# Nanobody variants against a Cupriavidus hemerythrin-like protein

A lone tryptophan sits among the leucines, valines and charged residues of a mostly helical site on the hemerythrin-like metal-binding protein from Cupriavidus. The binder for this site is a nanobody. All structures are modelled, and whether a swap raises or lowers binding is a computed prediction that no experiment has checked.

Target sequence: MAAHNPMYWHDGLLIGHSAIDDEHRRFAALIQSLRVAPVERLAQMLEELLQLARAHFLHEDSLMEATAFPPRKCHIGEHAAVLASISGVQARLVRGEVAVARRLAEELEHWFPAHVQHLDSALAHWICKQHAGAKPVVLRRNLEARPAAEPA

Starting nanobody: EVQLVESGGGLVQPGGSLRLSCAASGFKFLFFLDIGWVRRAPGKGEELVAYLSTLDRKTDYADSVKGRFTISADISKNTAYLQMNSLRVEDTAVYYCAKKDEDDSGPRIHWGQGTLVTVSS

Predicted starting complex, target first:
Amino acid sequence: MAAHNPMYWHDGLLIGHSAIDDEHRRFAALIQSLRVAPVERLAQMLEELLQLARAHFLHEDSLMEATAFPPRKCHIGEHAAVLASISGVQARLVRGEVAVARRLAEELEHWFPAHVQHLDSALAHWICKQHAGAKPVVLRRNLEARPAAEPA
Amino acid sequence: EVQLVESGGGLVQPGGSLRLSCAASGFKFLFFLDIGWVRRAPGKGEELVAYLSTLDRKTDYADSVKGRFTISADISKNTAYLQMNSLRVEDTAVYYCAKKDEDDSGPRIHWGQGTLVTVSS
């Protein structure tokens, strides 16, 4: 069987934010490993995947909030859906459903490049534009209101 | 905040067709979905008529509707469907959309409000 290459890290996935690009490399490597892992390692690898995904999405979500990235609600919602999917597959794997763990890896291989190239690239561009000294156009009148100085 | 809203019910003659929709808000369908349609006919209990699991790549149907009903989903529209063909009087019921979730707190089922289907001459 000549497997069609599982998801391969390649420079087309770089978005130009070095810390996020490093996280993307680790995420891609773990997805690829999960695809081929022996059954007895799937539970451990799913836990590693979940921990990495949580940290990575928290990082991106924090950047989106801090920079008032306009499409952040949709982007954050997609992150939440991925985390829920991993958790659900973990629960099913505990009950002995091995095939769903493989299916998760296959779906993530399809999802990840599109998510990076379309959603995360837009975030990287937004952040870069802010640091290049260009003032962003205020997209919503209330977005530039700093979180109220009010302690809550 | 998770909500399911059914639509597409109504009055139809025997042999006719209807398509029910179940639109979700407050969460996104992604590539994993466990969702079904449950009906309650007058004077009868609940019957699971159709079920879809994208994780298992499986659909399942009650014997009473097999071959006539088809469950599907459009992930991009955050919506599931029940196509009902060759409707019979005994298909008259309130139809509910039910989505199964599982998270750290365990399994959970979200229900819609129901939509009435009446099959009558």

Numbering runs sequentially along each chain and follows no antibody scheme.

## CDR1 at the target's G77 to V82

Trial 1 makes the swap L30Y in the starting design, and predicted binding is reduced. The binder's L30 rests against the target's A81 and V82, whereas the tyrosine variant cannot be placed reliably. A large ring with a polar tip may suit this small nonpolar patch poorly.

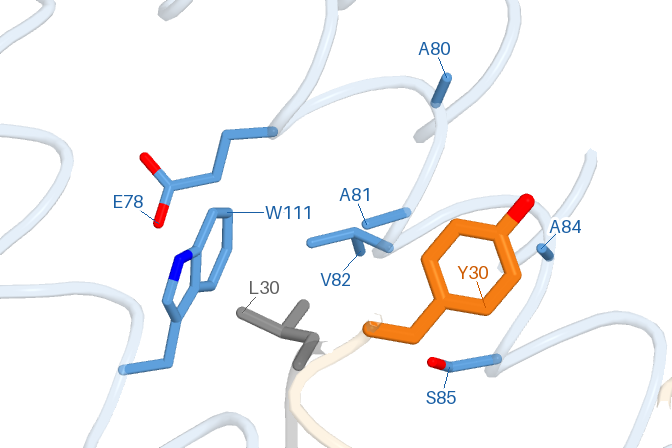
L30Y near the target's A81, V82 and W111, with the old side chain gray, the new one orange and target residues blue. Dashes in these pictures mark polar contacts in a single prediction; the text follows the consensus of the predictions, so the two can differ.

Trial 2, K28N, is far less likely to bind, by the model. The lysine lies along the target's G77 and E78 and forms a salt bridge with the glutamate. No dependable pose emerges for asparagine, which probably lacks the reach and charge to substitute.

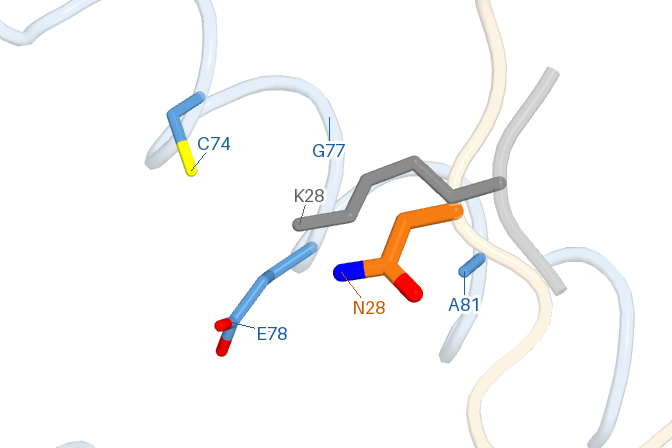
K28N beside the target's C74, G77 and E78.

In trial 3, L30W reduces predicted binding. Leucine's fit against the target's A81 and V82 again gives way to an uncertain pose. As with tyrosine, bulk is a plausible cause.

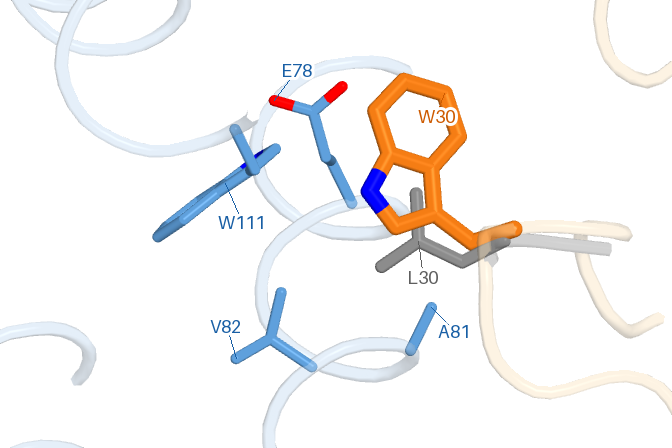
L30W with the target's A81, V82 and W111.

## CDR3 and CDR2 around the target's arginines

Trial 4 introduces E102F in CDR3, and predicted binding falls. The glutamate touches the target's A91 and pairs with its R95. Phenylalanine, which has no trustworthy pose, cannot form that salt bridge, and this may account for the loss.

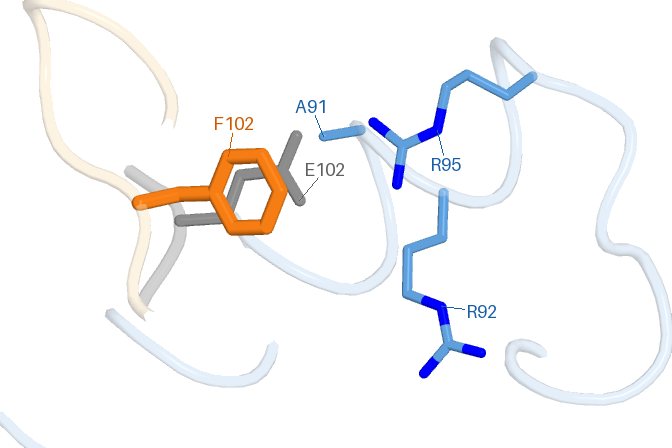
E102F laid onto the earlier pose, near the target's A91, R92 and R95.

With I109D in trial 5, the design is less likely to bind, by the model. This CDR3 isoleucine has no lasting contact with the target, and the variant's placement is uncertain. The contacts do not explain the result.

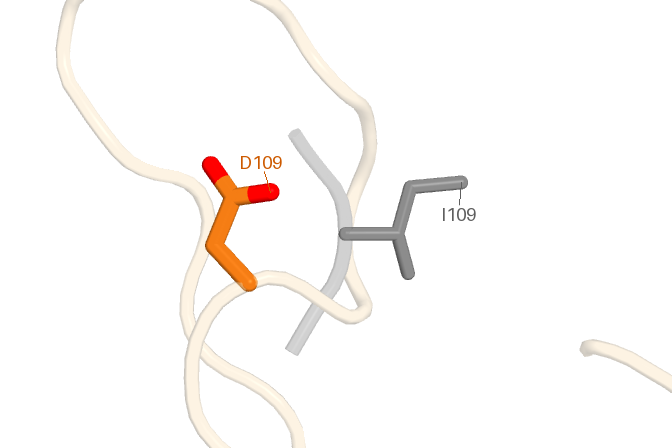
I109D, with no target residue close enough to draw.

Trial 6 tests L55Q in CDR2, and predicted binding is reduced. The leucine leans on the target's V100 and has a backbone hydrogen bond to its R103. The glutamine variant yields no reliable pose, but a polar amide is presumably a poorer partner for valine.

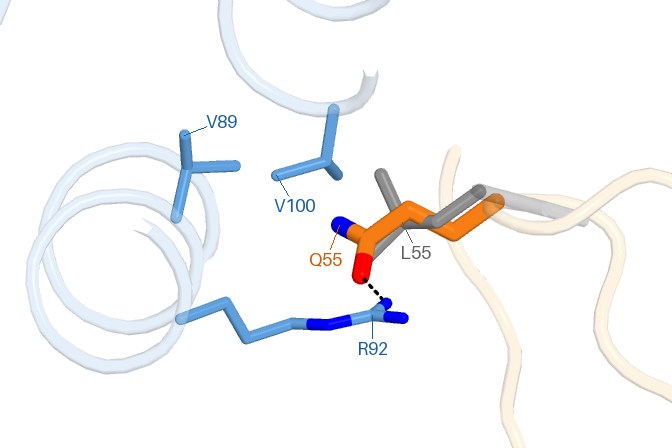
L55Q near the target's V89, R92 and V100.

Trial 7 tests D104L in CDR3, and predicted binding is improved. The aspartate's salt bridge with the target's R54 is exchanged for leucine packing against the target's Q90 and A91. Covering this helix surface may be worth more than a charge pair that competes with water. D104L is carried forward as the running best.

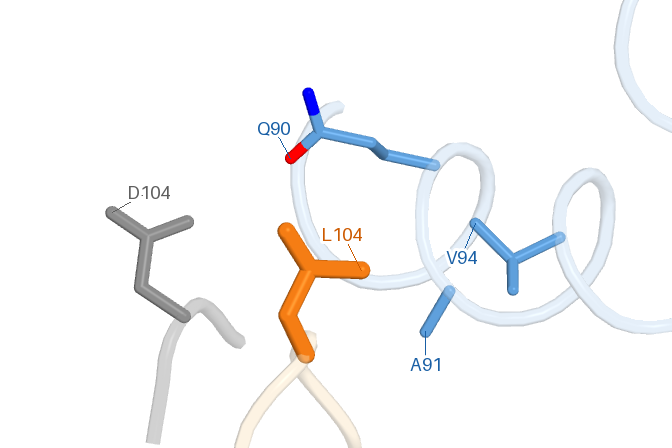
D104L by the target's Q90, A91 and V94, with the old binder laid onto the new pose.

## CDR1 along the helices

Trial 8 combines L30F+F32M and leaves predicted binding about unchanged. F30 touches the same target residues as L30 does in the running best: E78, A81, V82 and W111. M32 reaches only the target's S85 and G88, where F32 meets S85, V89, R103, L104 and E107. Nearby, the binder's F31 trades the target's W111 for its L104. The effects of the two swaps cannot be separated, and neither is kept.

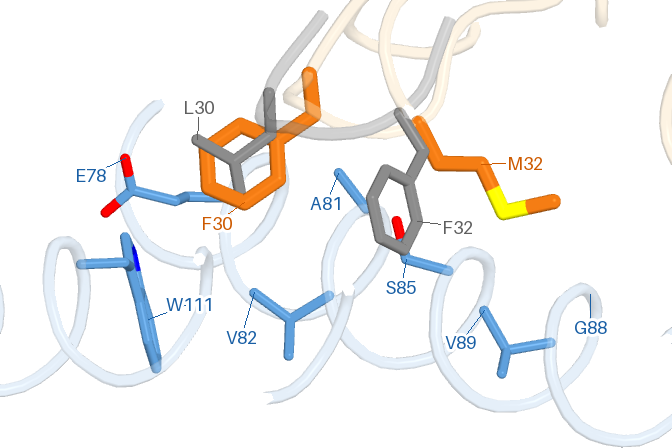
L30F+F32M among the target's A81, V82, S85, G88 and W111.

Trial 9, K28G, makes the design less likely to bind, by the model. In the running best, the lysine lies against the target's C74, G77 and E78, while glycine only grazes A81. The binder's F27 picks up the target's G77, apparently too little to replace the long side chain.

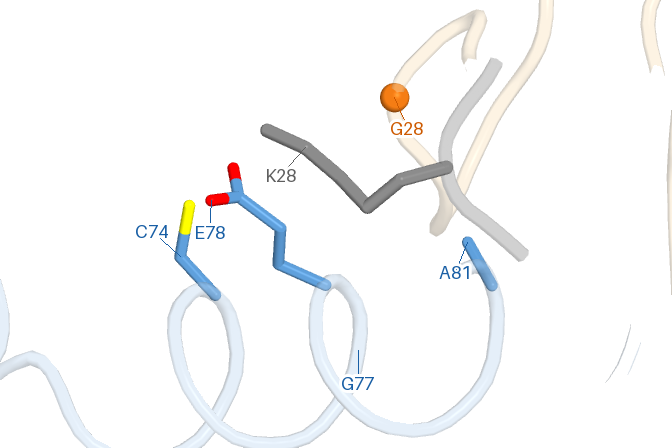
K28G with the target's C74, G77, E78 and A81.

## CDR2 between the helices

In trial 10, L55Y improves predicted binding. Tyrosine keeps leucine's contacts with the target's R92 and V100 and the backbone hydrogen bond to R103, and extends to G88 and V89. Contacts also rearrange in CDR1, where F31 gains the target's L104, and F32 gains its V100 while leaving S85 and E107. Taken with the glutamine result, this suggests that position 55 benefits from a broad, largely nonpolar surface. The running best now carries L55Y+D104L.

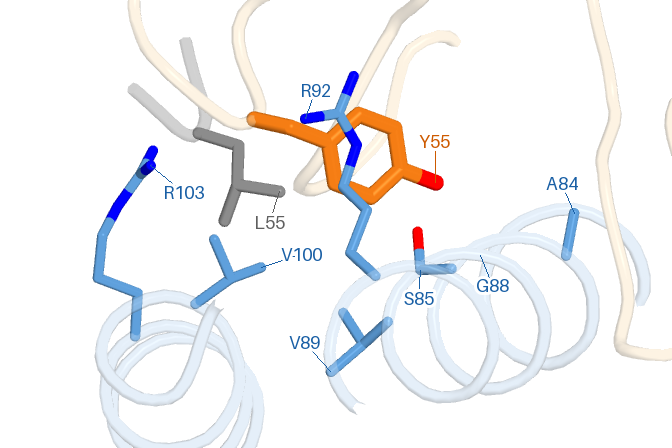
L55Y among the target's G88, V89, R92, V100 and R103.

## CDR1 at the hydrophobic patch

Trial 11 makes the swap F31Y, and predicted binding is sharply reduced. The phenylalanine nestles among the target's V82, S85, L104, E107, L108 and W111. Tyrosine forms a hydrogen bond to W111 but retains packing only there and at V82. The hydroxyl seems to keep the ring from settling into this mostly nonpolar pocket.

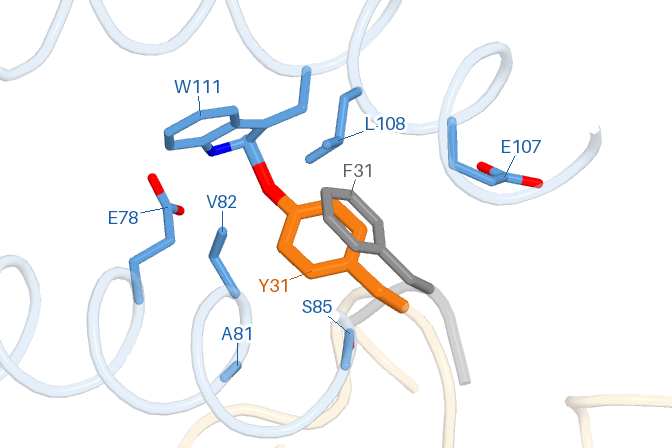
F31Y with the target's V82, S85, L108 and W111.

Trial 12, G26N+L30G, is more likely to bind, by the model. Position 26 has no persistent target contact before or after. L30 touches the target's A81 and W111 and has a backbone hydrogen bond to S85, whereas G30 merely brushes A81 and S85. The binder's F31 now makes a backbone hydrogen bond to that serine. Glycine may let the loop settle differently, though neither swap can take the credit alone. Both join the running best.

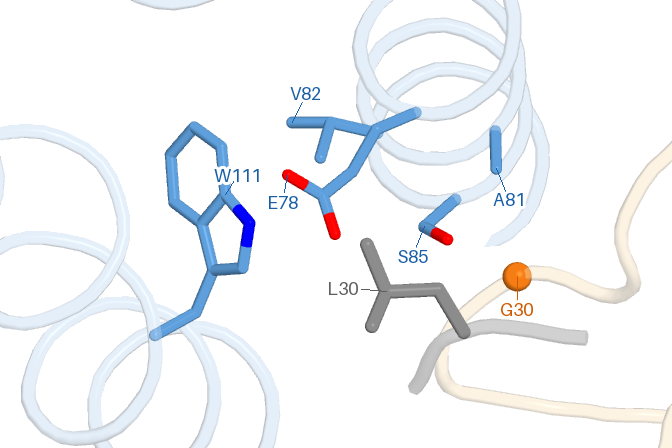
L30G near the target's A81, S85 and W111.

With F32Y in trial 13, predicted binding drops. F32 contacts the target's V89, V100, R103 and L104. Tyrosine keeps V89 and L104 and hydrogen bonds to the latter's backbone, but loses the others. The binder's T54 and R57 also give up contacts with the target's R103. As at position 31, a new hydrogen bond appears not to repay lost packing.

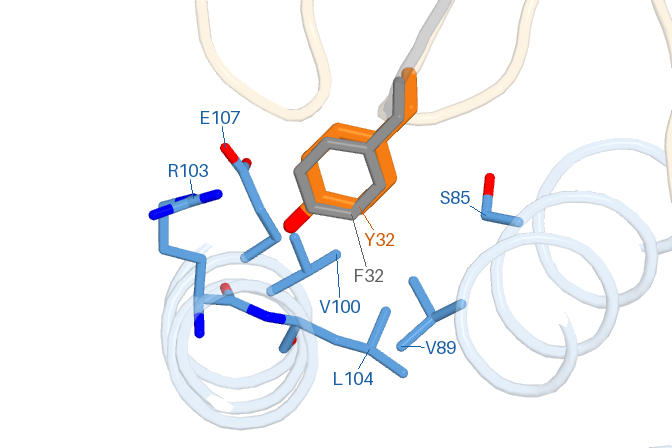
F32Y among the target's V89, V100, R103 and L104.

## The loops and the charged rim

Trial 14 pairs G30L+S53D, and predicted binding is reduced. Compared with glycine's light touch, leucine packs against the target's E78 and A81 and regains the backbone hydrogen bond to S85. In CDR2, D53 turns serine's hydrogen bond with the target's R92 into a salt bridge. These apparent gains do not explain the decline, and neither swap can be singled out.

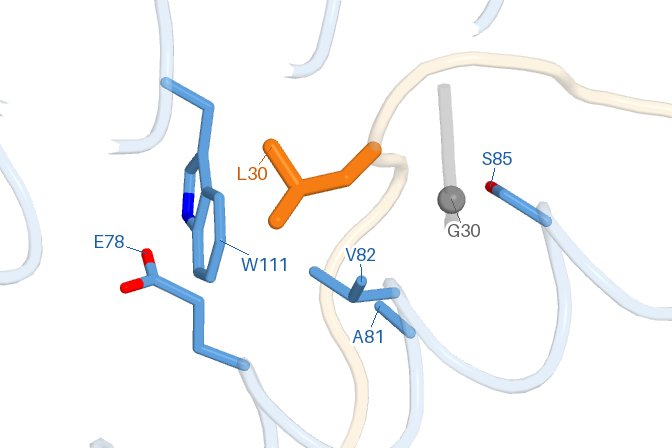
G30L beside the target's E78, A81 and S85.

Trial 15, R57Y in CDR2, is about as likely to bind as the running best, by the model. The arginine rests against the target's R103 despite their like charges. Tyrosine keeps the packing and adds a hydrogen bond, and the binder's K28 regains its salt bridge with the target's E78. The like-charge pairing may therefore cost little. The swap is not kept.

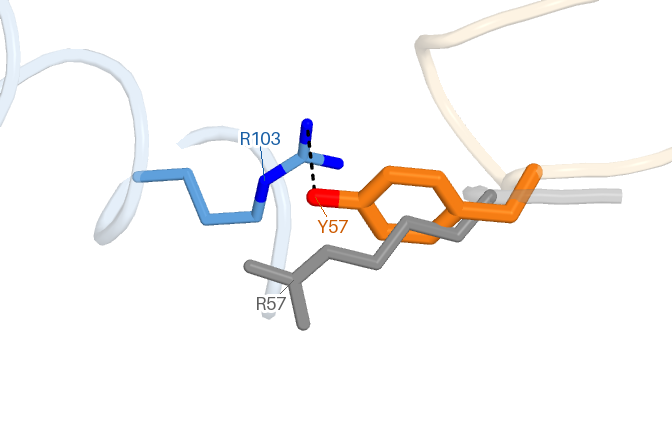
R57Y next to the target's R103.

In trial 16, K28H+F32L greatly reduces predicted binding. K28 by now only skims the target's C74, G77, E78 and A81, and histidine settles on G77. L32 keeps the target's R103 and L104 and adds S85, but misses V89 and V100. The binder's Y55 also loses its backbone hydrogen bond to the target's R103. Losing the ring at position 32 may matter, but the histidine could contribute too.

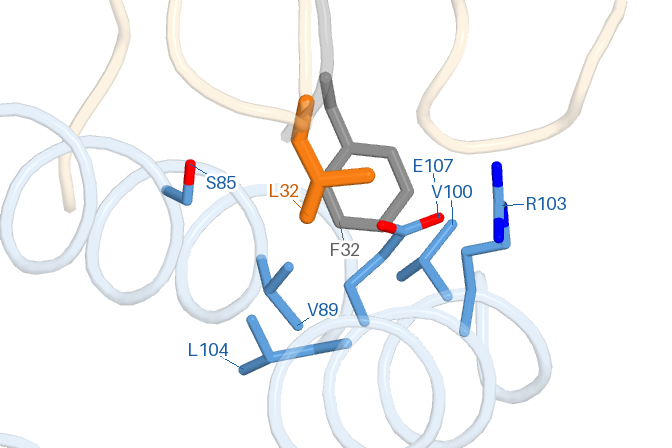
F32L with the target's S85, V89, V100, R103 and L104.

Trial 17 places E102H in CDR3, and the design is much less likely to bind, by the model. Glutamate's contact with the target's A91 and salt bridge with R95 give way to histidine packing at G88 and R92. The pose shifts, and the binder's F32, S53 and Y55 lose contact with the target's V100, R92 and G88, respectively. Together with E102F, this suggests that the negative charge helps hold the nanobody in position.

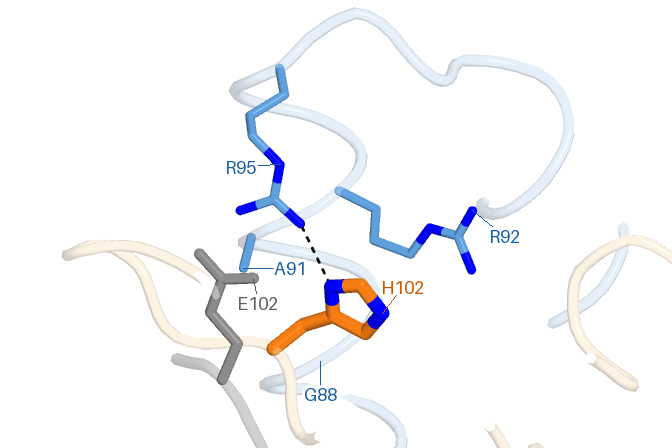
E102H near the target's G88, A91, R92 and R95.

## The whole interface

The best design overall is that of trial 12, carrying G26N+L30G+L55Y+D104L. Its predicted binding is greatly improved over the start, and its interface is modelled with confidence.

Final nanobody: EVQLVESGGGLVQPGGSLRLSCAASNFKFGFFLDIGWVRRAPGKGEELVAYLSTYDRKTDYADSVKGRFTISADISKNTAYLQMNSLRVEDTAVYYCAKKDEDLSGPRIHWGQGTLVTVSS

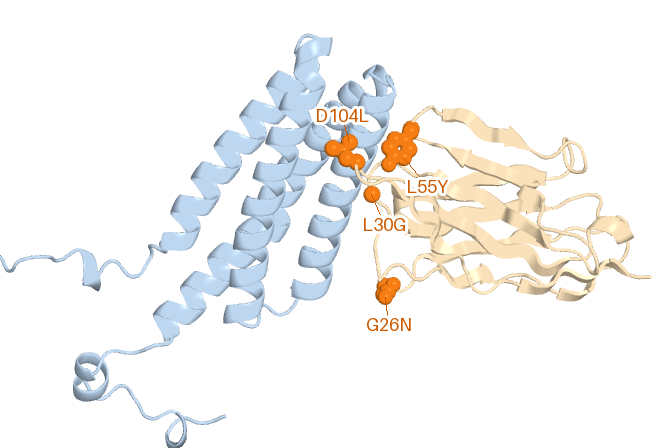
The final complex, with the target pale blue, the binder pale orange and side chains that differ from the start as orange spheres.

The predictions favor an aromatic core on the binder: F31 against the target's V82, L104, L108 and W111, with F32 and Y55 over its V89 and V100. Around that core they favor glutamate at binder position 102 to pair with the target's R95, and leucine at binder position 104 beside the target's Q90. Lysine does best of the residues tried at position 28, although its final contacts are light. Glycine at 30 is favored in combination with N26, and position 57 accepts arginine or tyrosine. The binder's D34, S53 and D56 make polar contacts with the target's R92, but none is tested alone.

The predictions argue against adding a hydroxyl to the binder's F31 or F32, against tyrosine or tryptophan at 30, glutamine at 55 or aspartate at 109, and against trading the charge at 102 for a ring. On this target, they favor preserving aromatic packing over gaining a hydrogen bond at its expense.